Researcher: The target is an HPr family phosphocarrier protein from Nocardioides: MTPKRSALGEPEPEPDEPGPSDQGGSASPTHASVTLTLINPTGLHARPAAQLATALGQLDAEVVVAANGRTADGASSLELLTLGTEQGSEITVSASGPDAQRAVDTARTLVEDGFGELEQDQPAT

The starting nanobody, numbered sequentially along its chain, is: QVQLQESGGGLVQAGGSLRLSCAAAGRTDSIKTVGWFRQAPGKEREFVGTMHLRIGETYYADSVKGRFIISRDNAKNTVYLQMNSLKPEDTAVYYCAASVRLSGIAGYYDYWGQGTQVTVSS

Modelled complex:
Amino acid sequence: MTPKRSALGEPEPEPDEPGPSDQGGSASPTHASVTLTLINPTGLHARPAAQLATALGQLDAEVVVAANGRTADGASSLELLTLGTEQGSEITVSASGPDAQRAVDTARTLVEDGFGELEQDQPAT
Amino acid sequence: QVQLQESGGGLVQAGGSLRLSCAAAGRTDSIKTVGWFRQAPGKEREFVGTMHLRIGETYYADSVKGRFIISRDNAKNTVYLQMNSLKPEDTAVYYCAASVRLSGIAGYYDYWGQGTQVTVSS
Repeated sequence: MTPKRSALGEPEPEPDEPGPSDQGGSASPTHASVTLTLINPTGLHARPAAQLATALGQLDAEVVVAANGRTADGASSLELLTLGTEQGSEITVSASGPDAQRAVDTARTLVEDGFGELEQDQPAT
Repeated sequence: QVQLQESGGGLVQAGGSLRLSCAAAGRTDSIKTVGWFRQAPGKEREFVGTMHLRIGETYYADSVKGRFIISRDNAKNTVYLQMNSLKPEDTAVYYCAASVRLSGIAGYYDYWGQGTQVTVSS
């Protein structure tokens, strides 16, 4: 069992001491959000969900994807499947962390490319 | 470990408001998600709403959307549930729950409070 006391220390409820500085994102926004419409025929089914989760999981950001009144960890393909989306569904991708903007840009690119399911050239508009 | 304590429950007439608090103690830096749940007598526990703490996004069950608002103290160790326009069917024990995962799945909450009773009379 993982040690539940991996007391990494709450890096603190914010008001903690600013001992060492966090260099990784201090200069850029650490929050980003975008609402996208799924254009691929299957929405976030197994393959698109895996593509999205893999891409987002490589980034230094916590990402939540919301649709149909539910939320999912953007780095979890299993959870993305639970959103029940289909072609035409709106999803909202919200991210926090040093790569927050990159996360939303990544999601936008994947969605606009239809996760490779479209075959025809659909240039991003 | 994380310990959660709800407070603010009570008796209120229909149409009234209550604010519940969920105070967290212990190793709270690992908590990414806080959820509110409720359980009426003889019924299954049901999801009320969730908040993803660092992102700040909130999501609600349809039965409470527009009436309930989850918010967070600037001290960051307390999450609130503002309940407006209360109805008798909102009568339940309300629980806060917390997860170390960034997840919207109801079964993934690791820590639970003891619950606070809310009774809405007509």

All structures and outcomes here come from computational predictions of the interface, not from measurements.

The first step changes the nanobody's Ile55 to Val, Gly56 to Arg and Tyr59 to Val in CDR2, and Ser103 to Gly in CDR3. Ile55 lies against target Glu62, Val63, Val64, Ser94 and Ser96, while Gly56 has no steady contact. Tyr59 meets target Val64, Ala66 and Thr71, and Ser103 hydrogen-bonds to Glu79. What happens?

Modeller: Predicted binding is stronger, making this the running best. The pose shifts: Val55 keeps most of its neighbours and adds target Ala95, and its backbone and Arg56 both hydrogen-bond to target His31. Val59 meets target Gly69 and Thr71, while Gly103 gives up the Glu79 bond. Smaller side chains may let the loops settle closer.

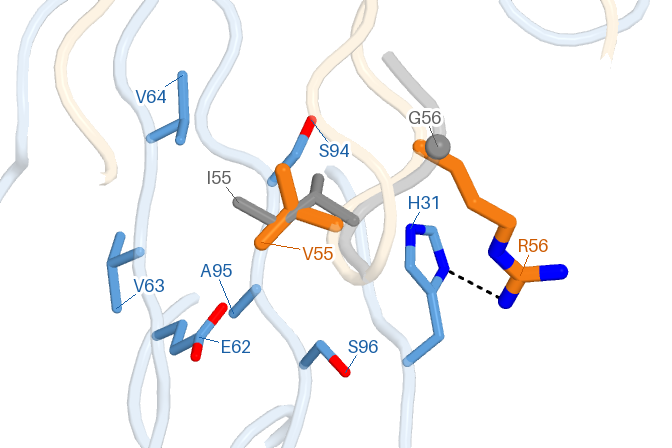
Ile55 to Val and Gly56 to Arg near target His31, Glu62 and Val64, with old side chains gray, new ones orange and the target blue. Each close-up shows one of several predicted models, with close polar atoms joined by dashes; only those that persist from model to model count as bonds in the text.

Researcher: What about His52 to Ser and Thr58 to Leu, in CDR2? His52 rests on target Val64 and Thr71, hydrogen-bonding to the latter. Thr58 has no lasting contact.

Modeller: This is predicted to bind far worse, with no reliable pose. Serine is probably too short to replace histidine's ring, though Leu58 could contribute.

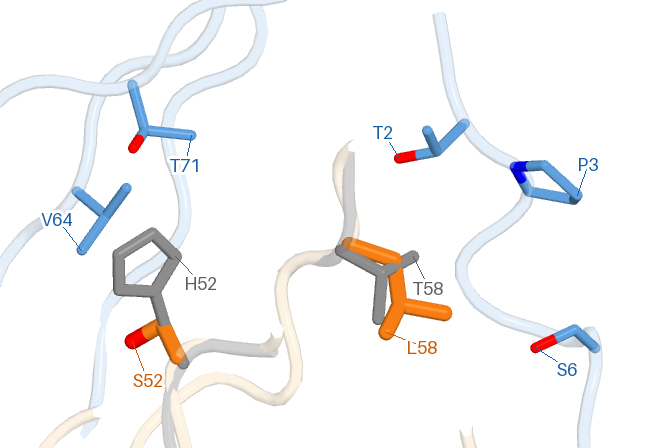
His52 to Ser and Thr58 to Leu, with target Val64 and Thr71.

Researcher: Next come Val55 to Pro, Arg56 to Gln, Glu57 to Met and Gly104 to Pro. Val55 and Arg56 bond to target His31. Glu57 touches target Val64 and Ala66 and hydrogen-bonds to Ser94, while Gly104 grazes Thr71 and Glu79.

Modeller: The calculation disfavors them. Pro55 keeps valine's packing and Met57 reaches target Thr92, but the bonds to His31 and Ser94 vanish, as does Arg54's backbone bond to target Ser96. Pro104 has no steady contact. The extra packing apparently cannot repay the lost hydrogen bonds.

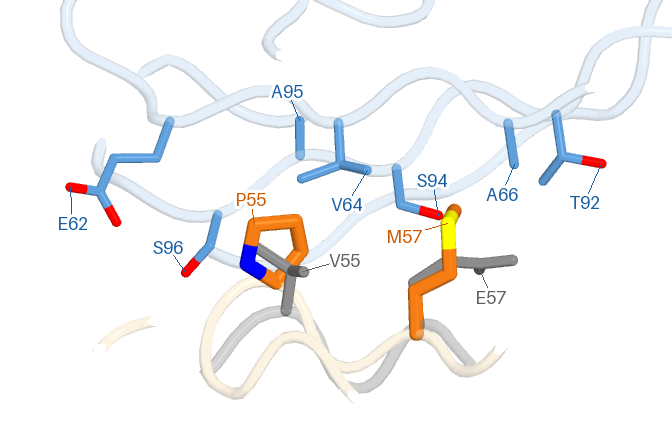
Val55 to Pro and Glu57 to Met, with target Val64, Thr92 and Ser94.

Researcher: And Arg54 to Pro, Thr58 to Ala, Leu102 to Met and Gly104 to Ala? Arg54 forms a salt bridge with target Glu62, and Leu102 covers Glu62 through Val64, plus Asp73. The other two contribute little contact.

Modeller: Predicted binding is much weaker, and the complex is uncertain. Proline removes the positive charge facing target Glu62 and constrains the backbone, a plausible but unisolated cause.

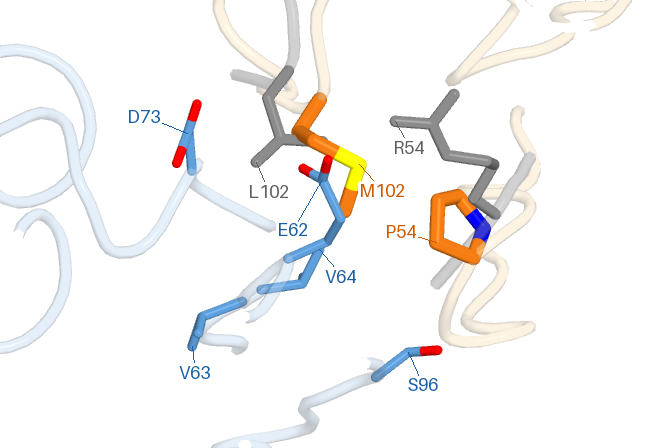
Leu102 to Met and Arg54 to Pro, with target Glu62, Val64 and Ser96.

Researcher: Consider Thr58 to Phe, Leu102 to Pro, Gly103 to Asn and Gly104 to Arg. Of these, only Leu102 presses firmly on the target, around Val64; the glycines skim Glu79.

Modeller: By the model, this is far less likely to bind, and no dependable pose emerges. Losing leucine's hydrophobic cover while replacing two flexible glycines may distort CDR3.

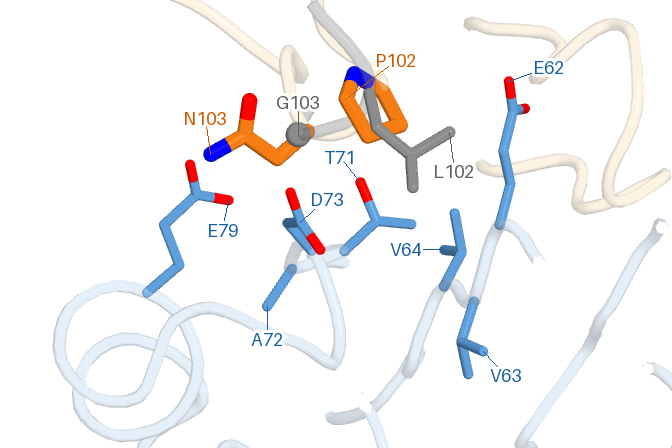
Leu102 to Pro and Gly103 to Asn, with target Val64, Asp73 and Glu79.

Researcher: How about Glu57 to Leu and Ile105 to Gly? Glu57 still bonds to target Ser94, and Ile105 leans on target Glu79.

Modeller: The pair is predicted to boost binding and joins the running best. In a shifted pose, Leu57 lies on target Val64 and Ser94, and Gly105 only brushes Glu79. Removing a negative charge beside hydrophobic Val64 may help, as may trimming CDR3.

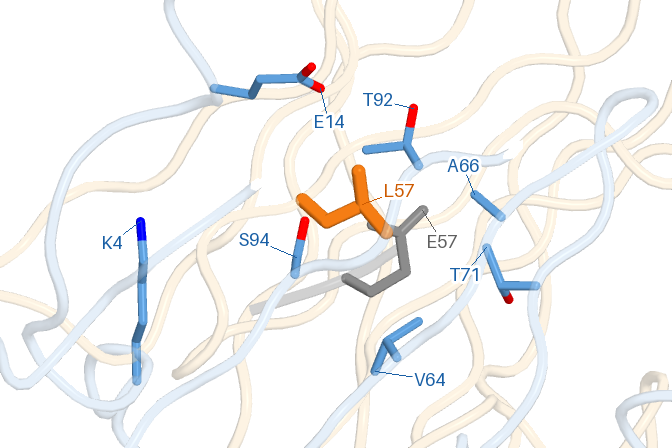
Glu57 to Leu, with target Val64, Ala66 and Ser94.

Researcher: Now take Lys32 to Asn in CDR1, Arg54 to Ser, Val59 to Tyr and Gly103 to Phe. Lys32 and Arg54 both form salt bridges with target Glu62. Val59 touches target Gly69 and Thr71, and Gly103's backbone bonds to Thr71.

Modeller: Predicted binding falls sharply, leaving no trustworthy pose. Target Glu62 loses its positive partners, which probably matters, though the added rings could also crowd the interface.

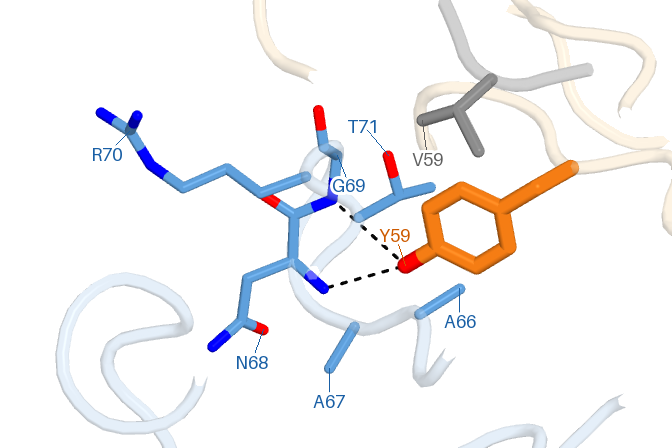
Val59 to Tyr, with target Gly69, Arg70 and Thr71.

Researcher: What of Val55 to Glu and Leu57 to Tyr? Both old residues contact target Val64 and Ser94, and Val55 also meets Glu62 and Ala95.

Modeller: These are strongly disfavored by the calculation, which cannot place the nanobody reliably. Glu55 would bring negative charge beside target Glu62, and tyrosine may be too bulky.

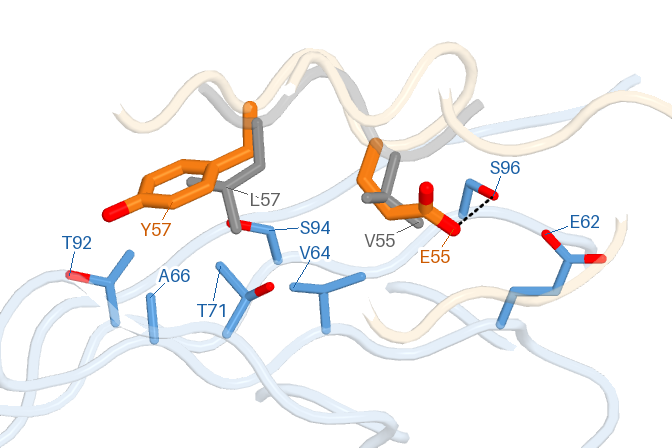
Val55 to Glu and Leu57 to Tyr, with target Glu62, Val64 and Ser94.

Researcher: Another step combines Leu57 to Gly with Gly104 to Ser, Gly107 to Glu and Tyr108 to Ile. Leu57 sits on target Val64 and Ser94; the three CDR3 residues have no steady contact.

Modeller: It is predicted to bind better and becomes the running best. The pose moves, and Ser104 nestles against target Thr71 with hydrogen bonds, including backbone to backbone. Gly57 and Ile108 make only glancing contact, and Glu107 nothing steady. Val59 gains target Arg70, while Lys32 trades its Glu62 salt bridge for packing. Fastening CDR3 to the target's strand is the likeliest benefit, though no variant isolates it.

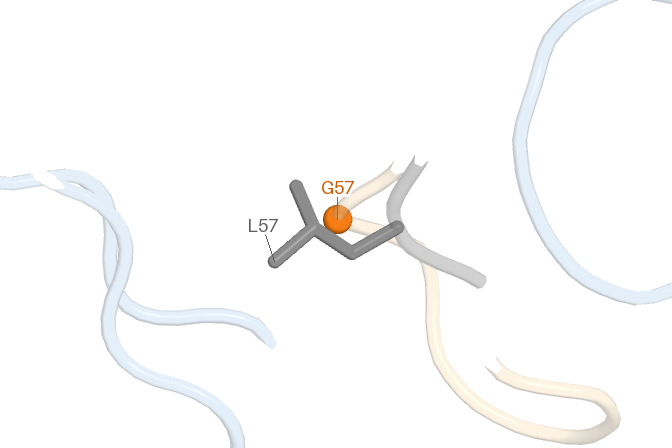
Leu57 to Gly, with no target residue near enough to draw.

Researcher: And Val55 to Leu with Gly103 to Asn? Val55 sits among target Glu62, Val64, Ser94 and Ala95, while Gly103 skims Thr71 through Asp73, and Glu79.

Modeller: Predicted binding is far weaker, with no credible pose. Either site may be tight. Position 55 accommodates isoleucine in the starting design, so leucine's different branching could matter more than its size.

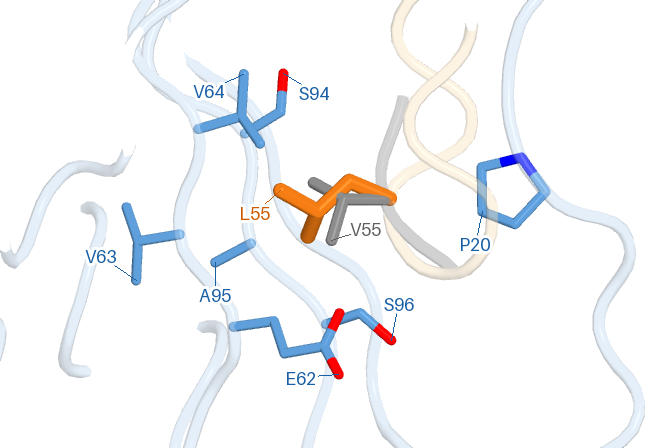
Val55 to Leu, with target Glu62, Val64, Ser94 and Ala95.

Researcher: Suppose His52 to Tyr, Arg54 to Tyr, Val59 to Leu and Leu102 to Tyr. His52 and Val59 hold target Thr71, Arg54 pairs with Glu62, and Leu102 covers Glu62, Val64 and Asp73.

Modeller: That is predicted to diminish binding greatly, and the pose is unresolved. Several central contacts change together, so crowding and the lost charge are both plausible causes.

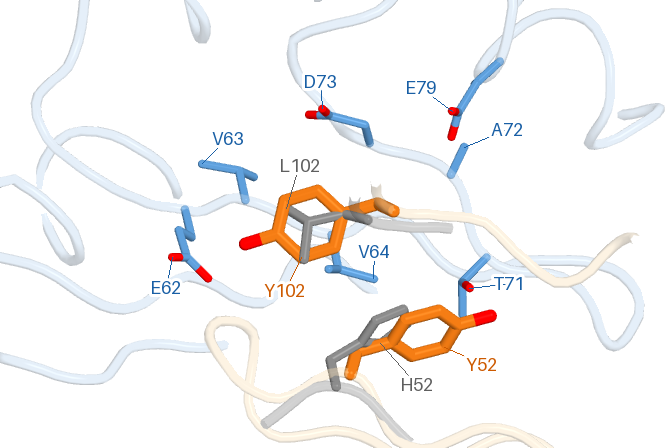
Leu102 to Tyr and His52 to Tyr, with target Glu62, Val64 and Thr71.

Researcher: What about Lys32 to Tyr and Ser104 to Gly? Lys32 lies against target Glu62, and Ser104 bonds to target Thr71.

Modeller: The model finds this much less likely to bind and offers no firm pose. Earlier designs tolerate Gly104, so either this design has come to depend on serine, or tyrosine suits acidic Glu62 poorly.

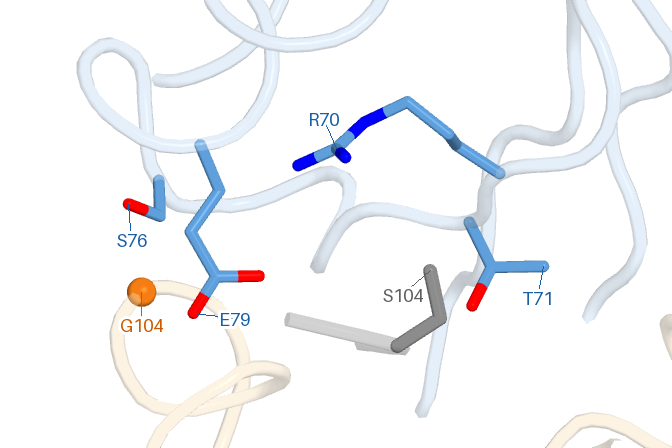
Ser104 to Gly, with target Arg70, Thr71 and Glu79.

Researcher: Then Lys32 to Asn, Leu53 to Ser, Val55 to Arg and Arg56 to Gln? Lys32 and Val55 touch target Glu62, and Leu53 has no steady contact. Arg56 now just grazes target Glu17, Pro18, Val64 and Ser94.

Modeller: The calculation heavily disfavors this set, with no convincing pose. A long, charged Arg55 may not fit valine's niche, though the other mutations cloud that inference.

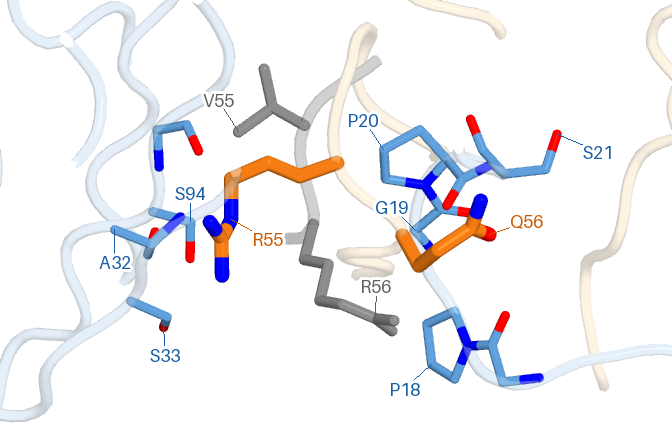
Val55 to Arg and Arg56 to Gln, with target Glu17, Pro18, Ser94 and Ala95.

Researcher: How do Val59 to Ala and Gly105 to Tyr fare? Val59 spans target Gly69, Arg70 and Thr71; Gly105 has no regular partner.

Modeller: They are predicted to bind worse. As the pose shifts, Ala59 loses target Thr71 and Val55 loses Ala95. The nanobody's Phe47 gains target Arg70, which Tyr105 also brushes. Alanine may be too small to fill valine's space.

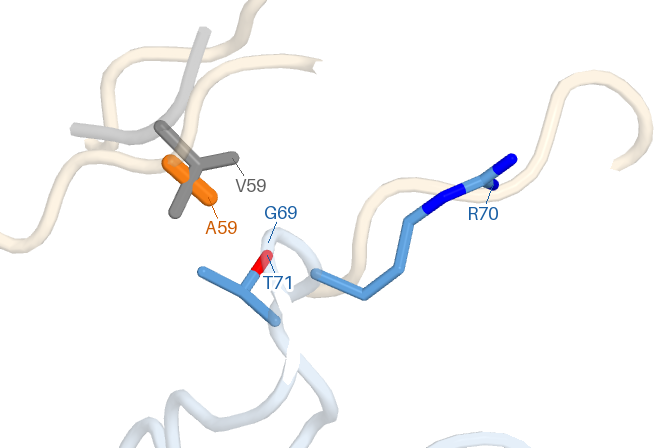
Val59 to Ala, with target Gly69, Arg70 and Thr71.

Researcher: And Arg56 to Leu with Ile108 to Met? Both old contacts are light: Arg56 near target Glu17, Pro18, Val64 and Ser94, and Ile108 near Glu79.

Modeller: Predicted binding is much weaker. Leu56 skims target Ser94, Met108 rests on Glu79, and Lys32 regains its Glu62 salt bridge in a shifted pose. These contacts don't explain the drop, although losing positive charge near an acidic target might.

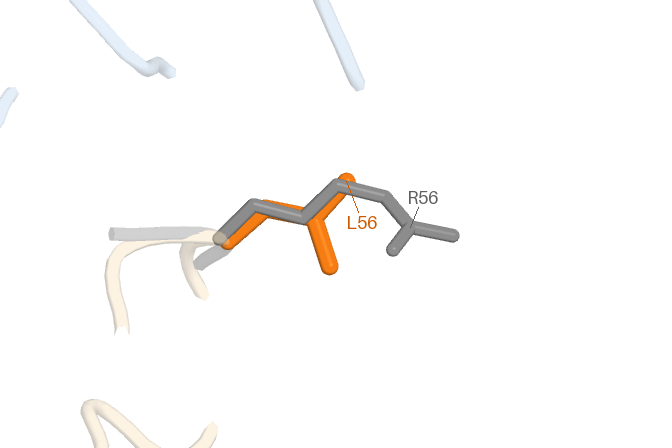
Arg56 to Leu, with no target residue near enough to draw.

Researcher: Take Lys32 to Tyr, His52 to Trp, Gly103 to Ser and Ser104 to Gly. Lys32 meets target Glu62, His52 and Ser104 bond to Thr71, and Gly103 passes lightly over Thr71 through Asp73.

Modeller: This is predicted to bind far worse, without a reliable pose. It repeats the disfavored Tyr32 and Gly104 pair, so the cost of tryptophan's bulk or of Ser103 remains unclear.

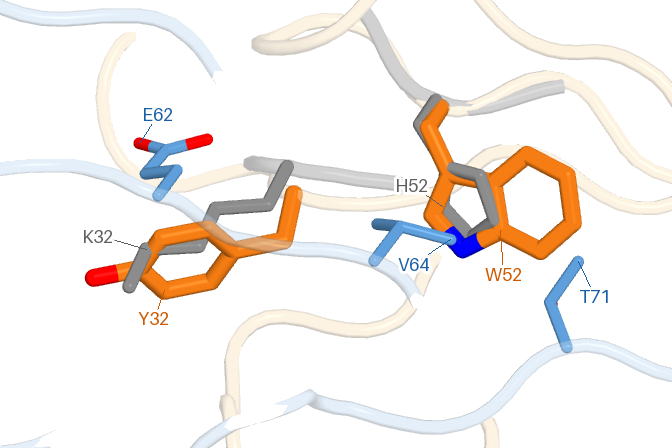
His52 to Trp and Lys32 to Tyr, with target Glu62, Val64 and Thr71.

Researcher: Which design comes out on top?

Modeller: The one from step nine, building on steps one and six. It is predicted to bind far better than the start, with a confidently modelled interface: QVQLQESGGGLVQAGGSLRLSCAAAGRTDSIKTVGWFRQAPGKEREFVGTMHLRVRGTVYADSVKGRFIISRDNAKNTVYLQMNSLKPEDTAVYYCAASVRLGSGAEIYDYWGQGTQVTVSS

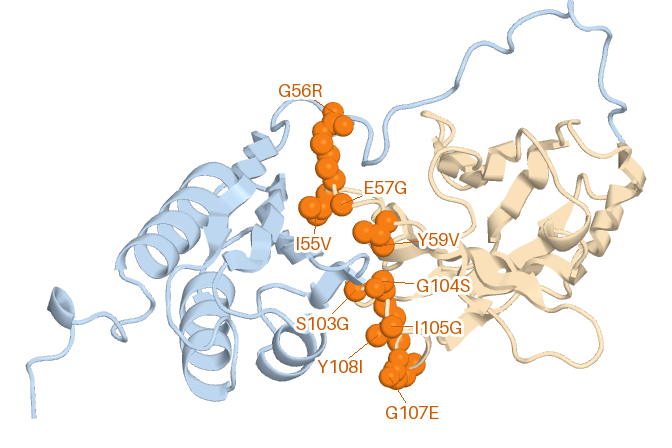
The final complex, with the target pale blue, the nanobody pale orange and side chains differing from the start as orange spheres.

Researcher: What does this target want from a binder?

Modeller: The predictions favor a close fit to its strands around Glu62, Val64 and Thr71. Acidic Glu62 suits the nanobody's positive Arg54 and Lys32. Target Val64 suits hydrophobic cover from compact Val55 and from Leu102. Target Thr71 suits hydrogen bonds from His52's modest ring and small, polar Ser104, with Val59 packed alongside. Glycine is favored at binder positions 57, 103 and 105, and arginine at 56.

The predictions argue against charge, proline or leucine at 55, larger residues at 103, bulky aromatics at the central contacts, and stripping positive charge from around target Glu62. Because every step combines mutations, each single-position preference remains an inference.